Single changes in a nanobody against 5-hydroxyisourate hydrolase

Target, 5-hydroxyisourate hydrolase from Agaricomycetes: MSKSPITCHVLDSSIGRPAEGVAIQLQFFEPAKAEGDPDLFTPFAKGVTNSDGRCLDLLLPHEAKEMLHPGLYKIIFRTKEYFDRSNRESFYPWVEITFDLKNPNEHYHIPLLISPFSFTTYRGS

Starting nanobody (VHH): QLQLVESGGGLVQAGGSMRLSCAASRNINSYIMGWHRQAPGKQRELVAKILGPYPSYADSVKGRFTISRDNTKNTVYLQMNSLKVEDTAVYYCAARDNGEREEYWGQGTQVTVSS

Predicted structure:
Amino acid sequence: MSKSPITCHVLDSSIGRPAEGVAIQLQFFEPAKAEGDPDLFTPFAKGVTNSDGRCLDLLLPHEAKEMLHPGLYKIIFRTKEYFDRSNRESFYPWVEITFDLKNPNEHYHIPLLISPFSFTTYRGS
Amino acid sequence: QLQLVESGGGLVQAGGSMRLSCAASRNINSYIMGWHRQAPGKQRELVAKILGPYPSYADSVKGRFTISRDNTKNTVYLQMNSLKVEDTAVYYCAARDNGEREEYWGQGTQVTVSS
């Protein structure tokens, strides 16, 4: 597989078109190391959606083989900046989706449907 | 600009142990830290890396080497046990900013395992 093991597809459902230019960041979960410290999500990959609304190179296959392991991950979509570029007011400053990556050898696809005042995600394949 | 300085290398008898250290010039939390090695006449190879609390190892060192990090000292360690002559190499500390796809490297430290 030549694609990133974690992929996404962002559709602007308010205009029925792919959302190009959405900045994306991927983070991994770090449990608190000492009592009283917070759990953390630490950034380790980033990308931008292309003209098809996809970011297929978020983690290259060789990077994923060397770095991914079972655990919690968070993907952040910078949706407000996207709507701002077309002068549309929007409700969410960004969208965060946390998911449990149980098998790092599988492909995880994260679709995101956005409009200025709503979003929908589901488990893709 | 991240700077990495390795220390702890030297001469050790086969079956022995050695601990390498890599001091970073700033915070390493968001970097993928790792150790690579290069034996004479061979290509540089990954030995171990650590992403947050999650280490991974080359098959040739699993069970013998342990990578760890101390964020309060901005330092990464490689504990090497049950050393073999085949482990003789220059060991390099590396840091990867995977978001920018940029890598930073130390100057290396020699490890020599004698029989």

The site on the target spans strand residues F28 to E30 and T42 to K46, a loop carrying D57 to L60, and a helix carrying E63, E66 and M67, with H69 just beyond. It offers hydrophobic side chains, exposed backbone and several acidic groups. Numbering runs sequentially along each chain and follows no antibody scheme.

All structures and outcomes here are computed rather than measured, with each effect resting on how a structure prediction model rates the interface. Each mutant carries one change to the baseline, the best binder so far, and is compared with it.

1. Q: What does R101Q do in the binder's CDR3? A: The mutant ranks lower than the baseline. R101 hydrogen-bonds to the backbone of target D57 and L58, lies against target L60 and forms a salt bridge with target E63. With glutamine, the binder cannot be placed reliably. A shorter, neutral side chain probably cannot serve all these partners.

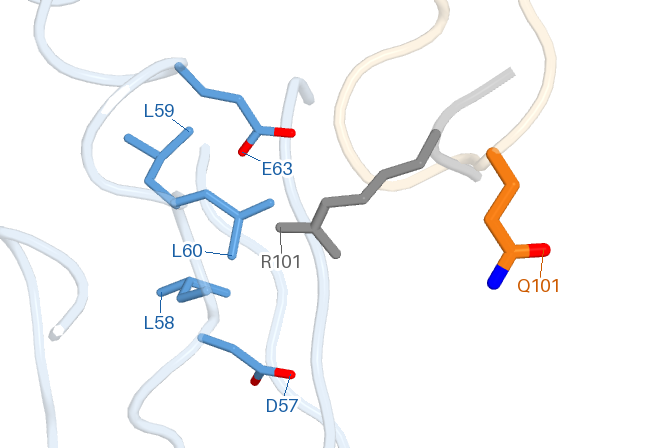
R101Q laid onto the earlier pose near target D57, L58, L60 and E63, with the old side chain gray, the new one orange and target residues blue. Here and below, any dashes link polar atoms that lie close in one sampled model; the text counts only contacts that most of the models share.

2. Q: How does Y54F fare in CDR2? A: It scores about level with the baseline, so tyrosine stays. Y54 rests against target H69. Phenylalanine keeps that contact and adds target F28 and F44, but the binder shifts, and among other rearrangements its I32 and N98 leave target M67. The hydroxyl seems dispensable, and the gains and losses may cancel.

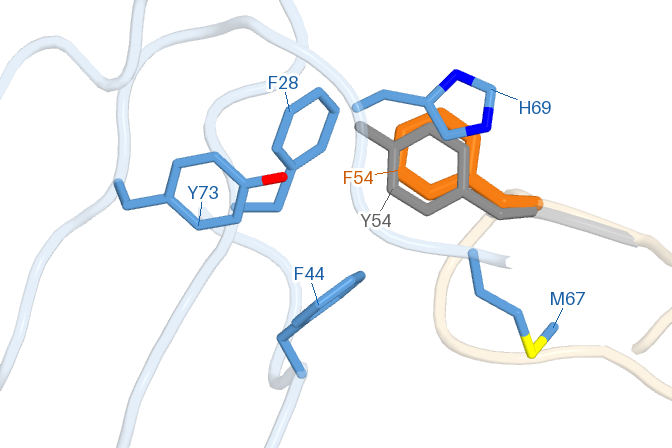
Y54F near target F28, F44 and H69, with the old binder laid onto the new pose.

3. Q: What follows from I32L in CDR1? A: The change is predicted to boost binding greatly, and this mutant becomes the baseline. Both side chains lie against target M67. Elsewhere, binder N98 gains contact with target E63, while binder K49 loses its salt bridge to target E66. Leucine branches farther from the backbone and may fit the methionine better, but the contacts alone do not explain so large a gain.

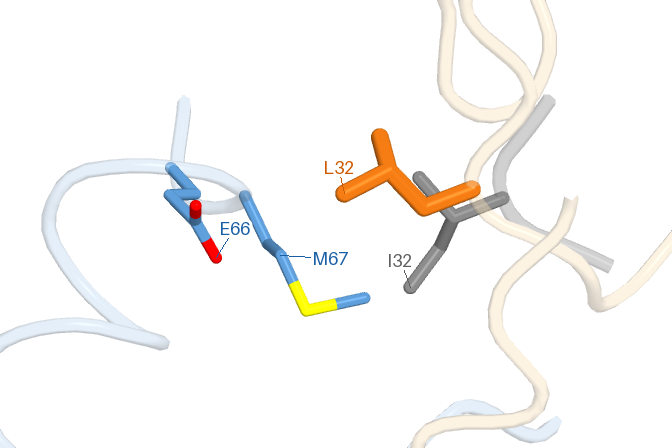
I32L beside target E66 and M67.

4. Q: What is the effect of R101K in CDR3? A: It is computed to be unfavorable. Lysine preserves the salt bridge to target E63 but gives up arginine's hydrogen bond to the target D57 backbone and its contact with target L60. As with glutamine, the likely shortfall is the loss of arginine's long reach and broad, hydrogen-bonding tip. Positive charge appears to be only part of the job.

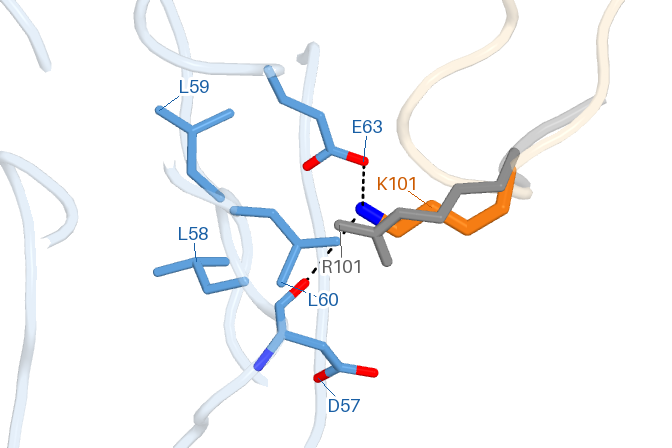
R101K with target D57, L60 and E63.

5. Q: How does S30T in CDR1 compare? A: The ranking is essentially unchanged, and serine stays. S30 only grazes target T42, P43 and F44, whereas threonine settles against T42. There seems to be room for the extra methyl group, though little reward for it.

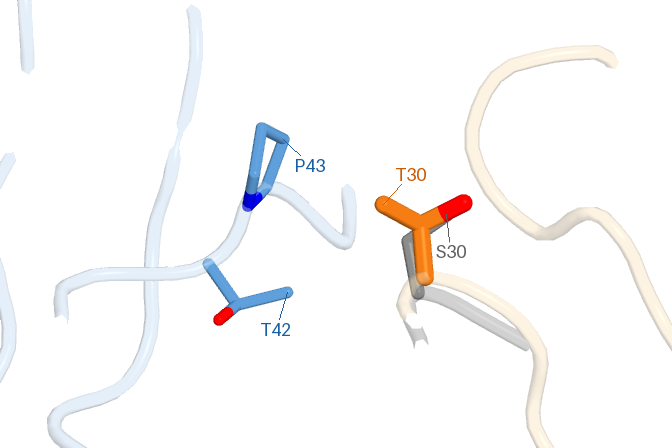
S30T next to target T42 and P43.

6. Q: What happens with L32S in CDR1? A: The modelled interface deteriorates sharply. Leucine sits against target M67, and the serine mutant has no dependable pose. A small polar side chain is probably a poor partner for the greasy methionine.

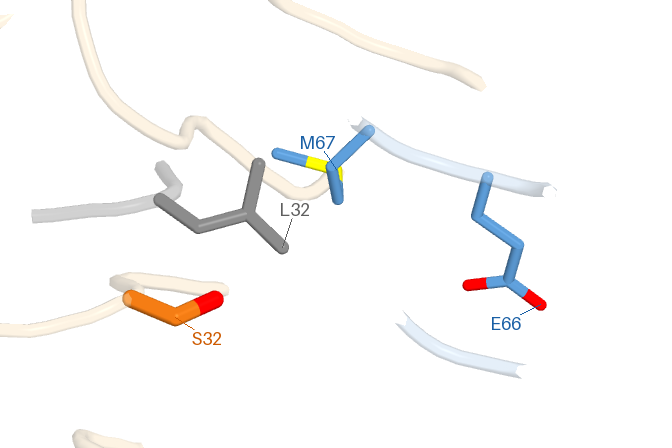
L32S near target E66 and M67.

7. Q: Where does Y54W in CDR2 rank? A: It roughly ties with the baseline and is not kept. In this baseline, Y54 touches target H69 and hydrogen-bonds to the backbone of target F29. Tryptophan loses the bond, keeps H69 and adds target F28, while binder K49 regains its salt bridge to target E66. Together with phenylalanine, this suggests that several aromatic rings can serve here.

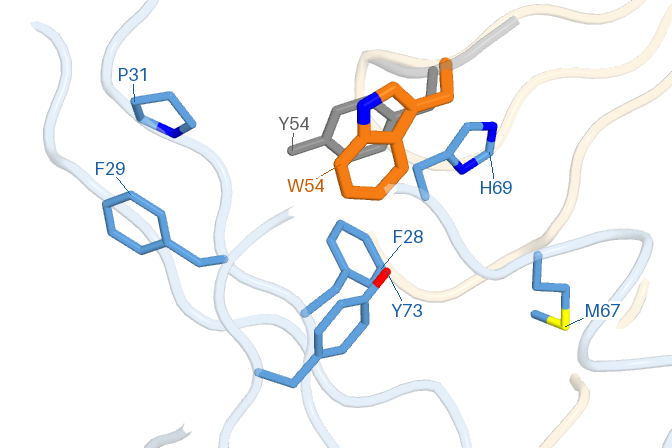
Y54W among target F28, F29 and H69.

8. Q: What does R96P do in CDR3? A: The mutant scores below the baseline. R96 forms a salt bridge with target E66, while proline finds no consistent partner. The binder also moves: its L32 trades target M67 for target F44, and its Y54 loses the bond to target F29. Either the lost charge or proline's constraint on the backbone could be responsible.

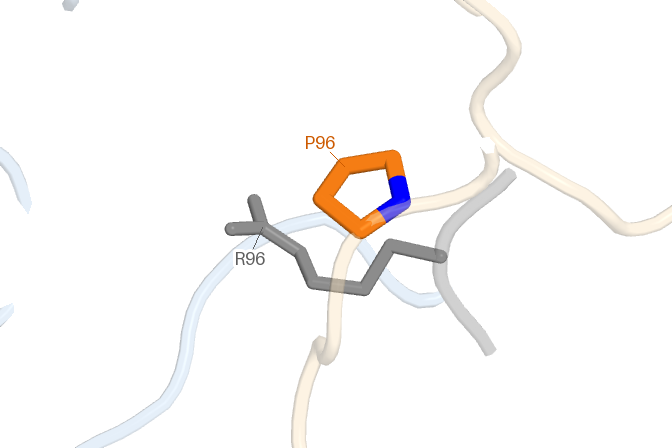
R96P, with the old binder laid onto the new pose.

9. Q: How does Y54A in CDR2 turn out? A: It is predicted to diminish binding greatly. Alanine removes the ring that meets target H69 and the hydroxyl available to bond with target F29, and the binder's placement becomes uncertain. Since phenylalanine and tryptophan are tolerated, the ring is probably the more important loss.

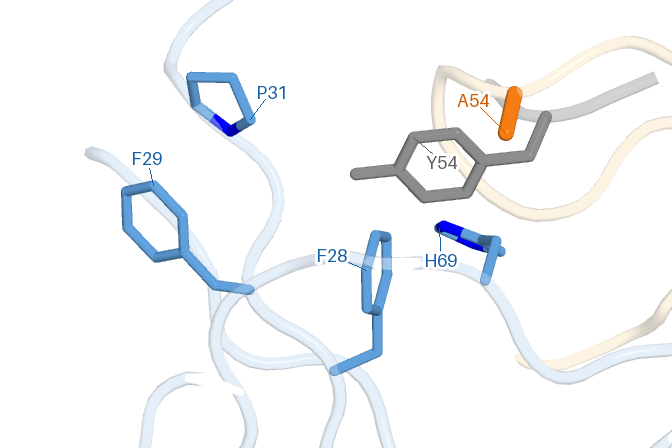
Y54A with target F28, F29, P31 and H69.

10. Q: What comes of N98L in CDR3? A: This mutant ranks far lower. N98 hydrogen-bonds to the backbone of target F44 while nestling against target E63 and M67. Leucine keeps the latter two contacts, and binder L51 picks up target F44, but the hydrogen bond is gone. Hydrophobic bulk of similar size apparently cannot replace the amide.

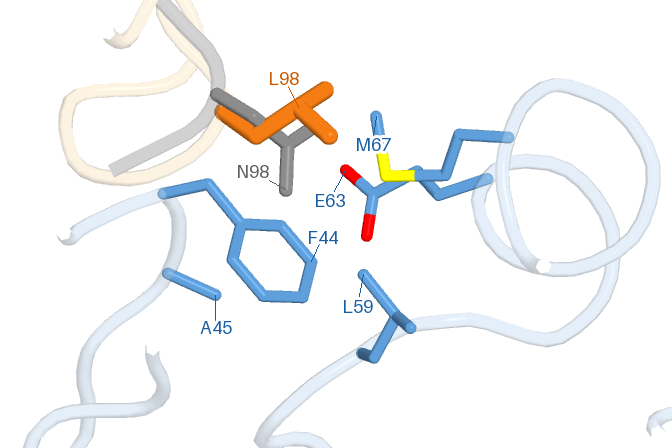
N98L among target F44, E63 and M67.

11. Q: How does L32K fare in CDR1? A: It is computed to be strongly unfavorable. Leucine's contact with target M67 gives way to a complex that cannot be modelled with confidence. Although the acidic target residues E63 and E66 are nearby, the lysine and serine results both suggest that this position needs a hydrophobic side chain.

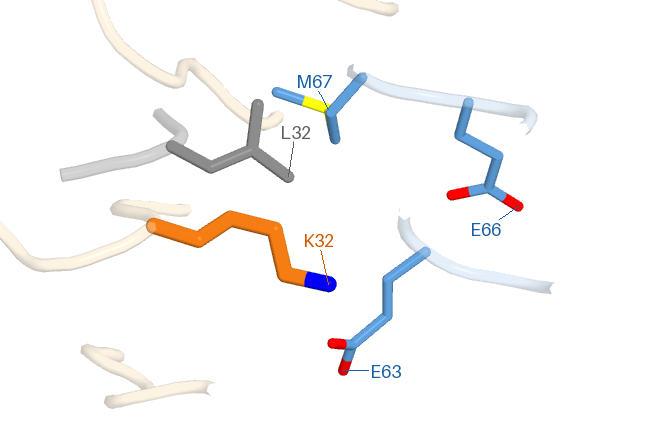
L32K near target E63, E66 and M67.

12. Q: What is the effect of S30D in CDR1? A: The mutant scores far below the baseline. Serine makes only light contact with target T42, P43 and F44, yet with aspartate no reliable pose emerges. Those contacts say little about the cause. Given that threonine is tolerated, the cost may lie in bringing a negative charge against this uncharged stretch.

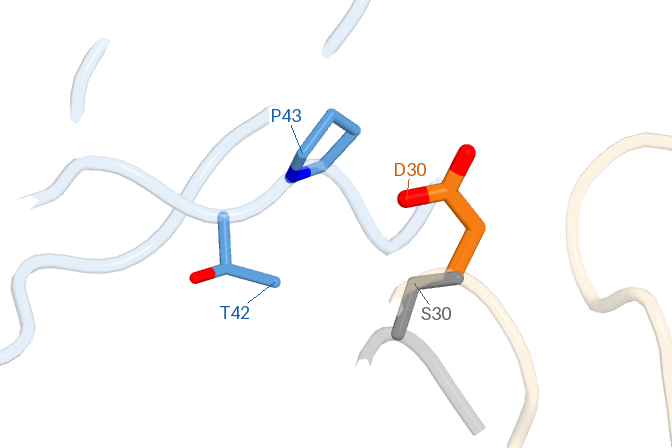
S30D beside target T42 and P43.

13. Q: What happens with N98M in CDR3? A: The modelled interface deteriorates severely. Methionine still touches target E63 and M67 but lacks asparagine's hydrogen bond to the target F44 backbone. A flexible hydrophobic chain thus shares leucine's problem, which again points to the missing bond.

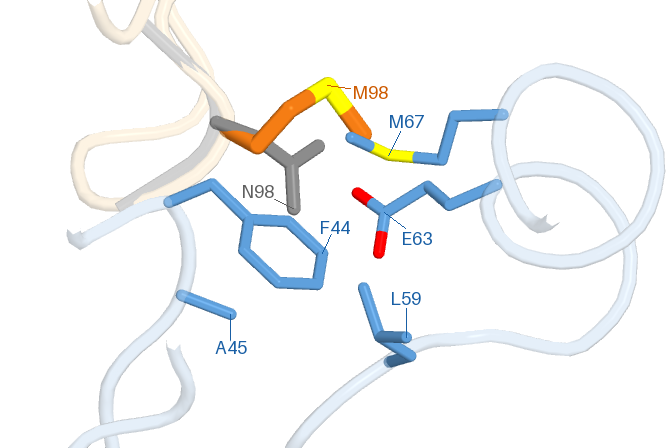
N98M with target F44, E63 and M67.

14. Q: How does N29R in CDR1 compare? A: It is computed to be favorable and joins I32L in the baseline. Asparagine only brushes target F28 and T42. Arginine lies against T42 and forms a salt bridge with target E30. Its length and charge plausibly let a little-used position reach an acidic partner.

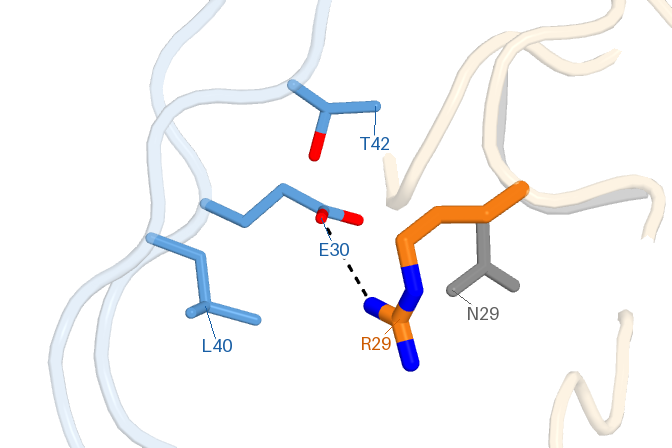
N29R near target E30, L40 and T42.

15. Q: What does P53M do in CDR2? A: It scores about the same, so proline stays. P53 leans on target E30. Methionine keeps that contact, adds target P31 and hydrogen-bonds to E30 through its own backbone. However, binder R29 loses its salt bridge to E30, so the two positions may be competing for one partner.

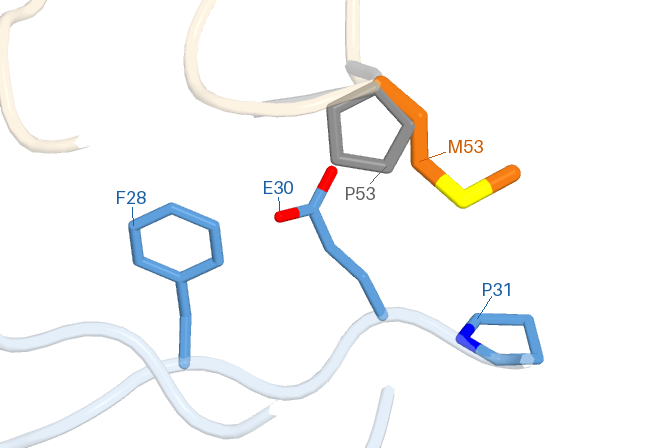
P53M beside target F28, E30 and P31.

16. Q: Where does N98H in CDR3 rank? A: It ranks far lower than the baseline. Histidine stays against target E63 and M67, but hydrogen-bonds to E63 in place of the target F44 backbone. Binder S30 also loses a hydrogen bond that it makes to the target P43 backbone in this baseline. Polarity alone seems insufficient, since histidine, like leucine and methionine, misses the F44 bond.

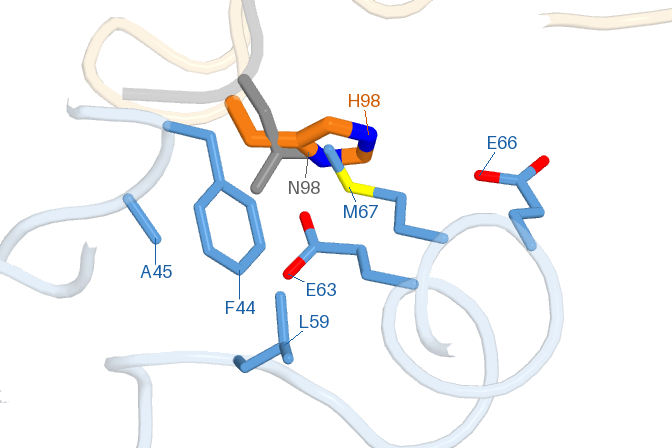
N98H among target F44, E63, E66 and M67.

17. Q: What follows from G99L in CDR3? A: The modelled interface improves, and the change is carried into the baseline. Glycine, with no side chain, hardly reaches target F44, A45 and K46. Leucine covers all three and target P43 too. This added nonpolar contact along the strand appears to outweigh two losses: the bond from binder S30 to target P43, and the contact of binder P53 with target E30.

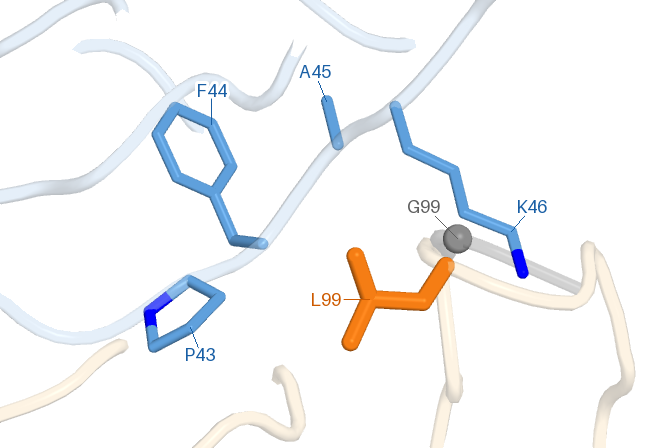
G99L with target P43, F44, A45 and K46.

18. Q: How does G52Y in CDR2 turn out? A: The change is predicted to diminish binding sharply. Glycine just skims target F28 and E30, while tyrosine presses on target E30 and K33 and hydrogen-bonds to K33. The added contacts do not explain the drop. The loop may depend on glycine's small size or backbone freedom.

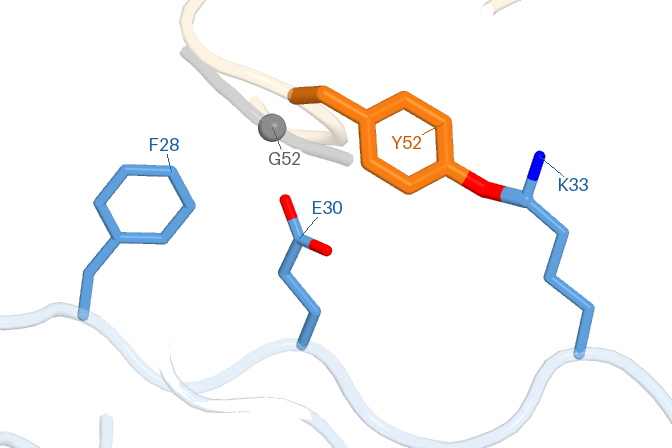
G52Y near target F28, E30 and K33.

19. Q: What comes of Y54K in CDR2? A: The mutant scores below the baseline. Lysine retains contact with target H69 but loses the hydrogen bond to the target F29 backbone. Tryptophan loses that bond without a net penalty, so the missing ring is the likelier cause. Lysine's long carbon chain may partly stand in for it, which would fit a smaller drop than with alanine.

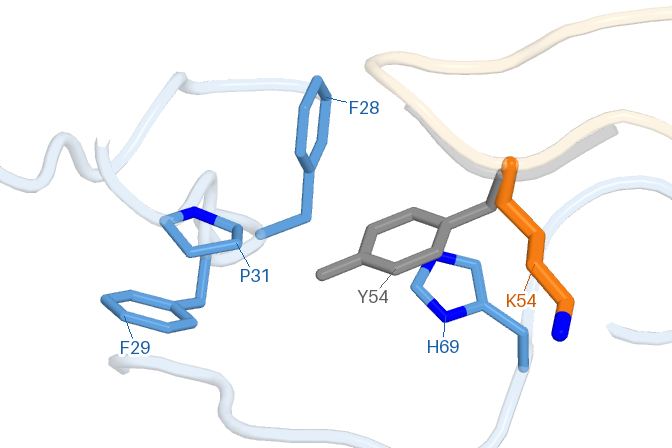
Y54K beside target F28, F29 and H69.

The best design overall combines I32L, N29R and G99L. It ranks far higher than the starting nanobody, and its interface is predicted with confidence.

Final sequence: QLQLVESGGGLVQAGGSMRLSCAASRNIRSYLMGWHRQAPGKQRELVAKILGPYPSYADSVKGRFTISRDNTKNTVYLQMNSLKVEDTAVYYCAARDNLEREEYWGQGTQVTVSS

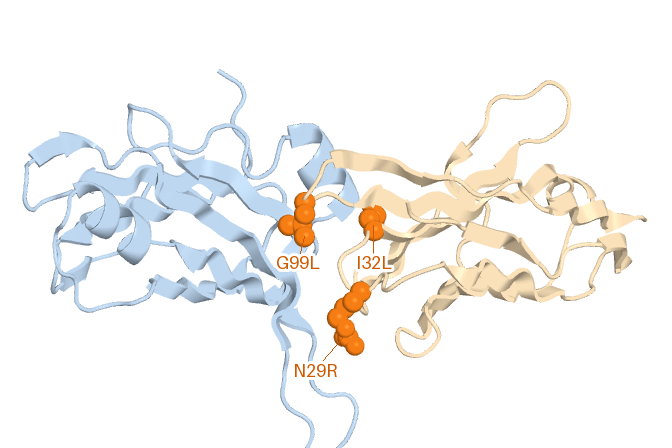
The whole final complex, with the target pale blue, the binder pale orange and binder side chains R29, L32 and L99 as orange spheres.

What does this target want from a binder? The predictions favor hydrophobic contact around target M67, supplied by binder L32 and L51, with leucine much preferred to isoleucine at 32. They also favor an aromatic ring at binder position 54 against target H69, and leucine over glycine at 99 along target P43 to K46.

Among polar contacts, they favor asparagine at binder position 98 for the target F44 backbone, and arginine at 101 to span target D57, L60 and E63. Binder R29 and R96 meet the target's acids, E30 and E63 respectively in the final model. Binder K49 bonds to the target E66 backbone and binder E100 pairs with target K46, though these two positions, like L51, are untested.

The predictions argue against serine or lysine at binder position 32, aspartate at 30, tyrosine at 52, alanine or lysine at 54, proline at 96, glutamine or lysine at 101, and replacements at 98 that give up the bond to the target backbone.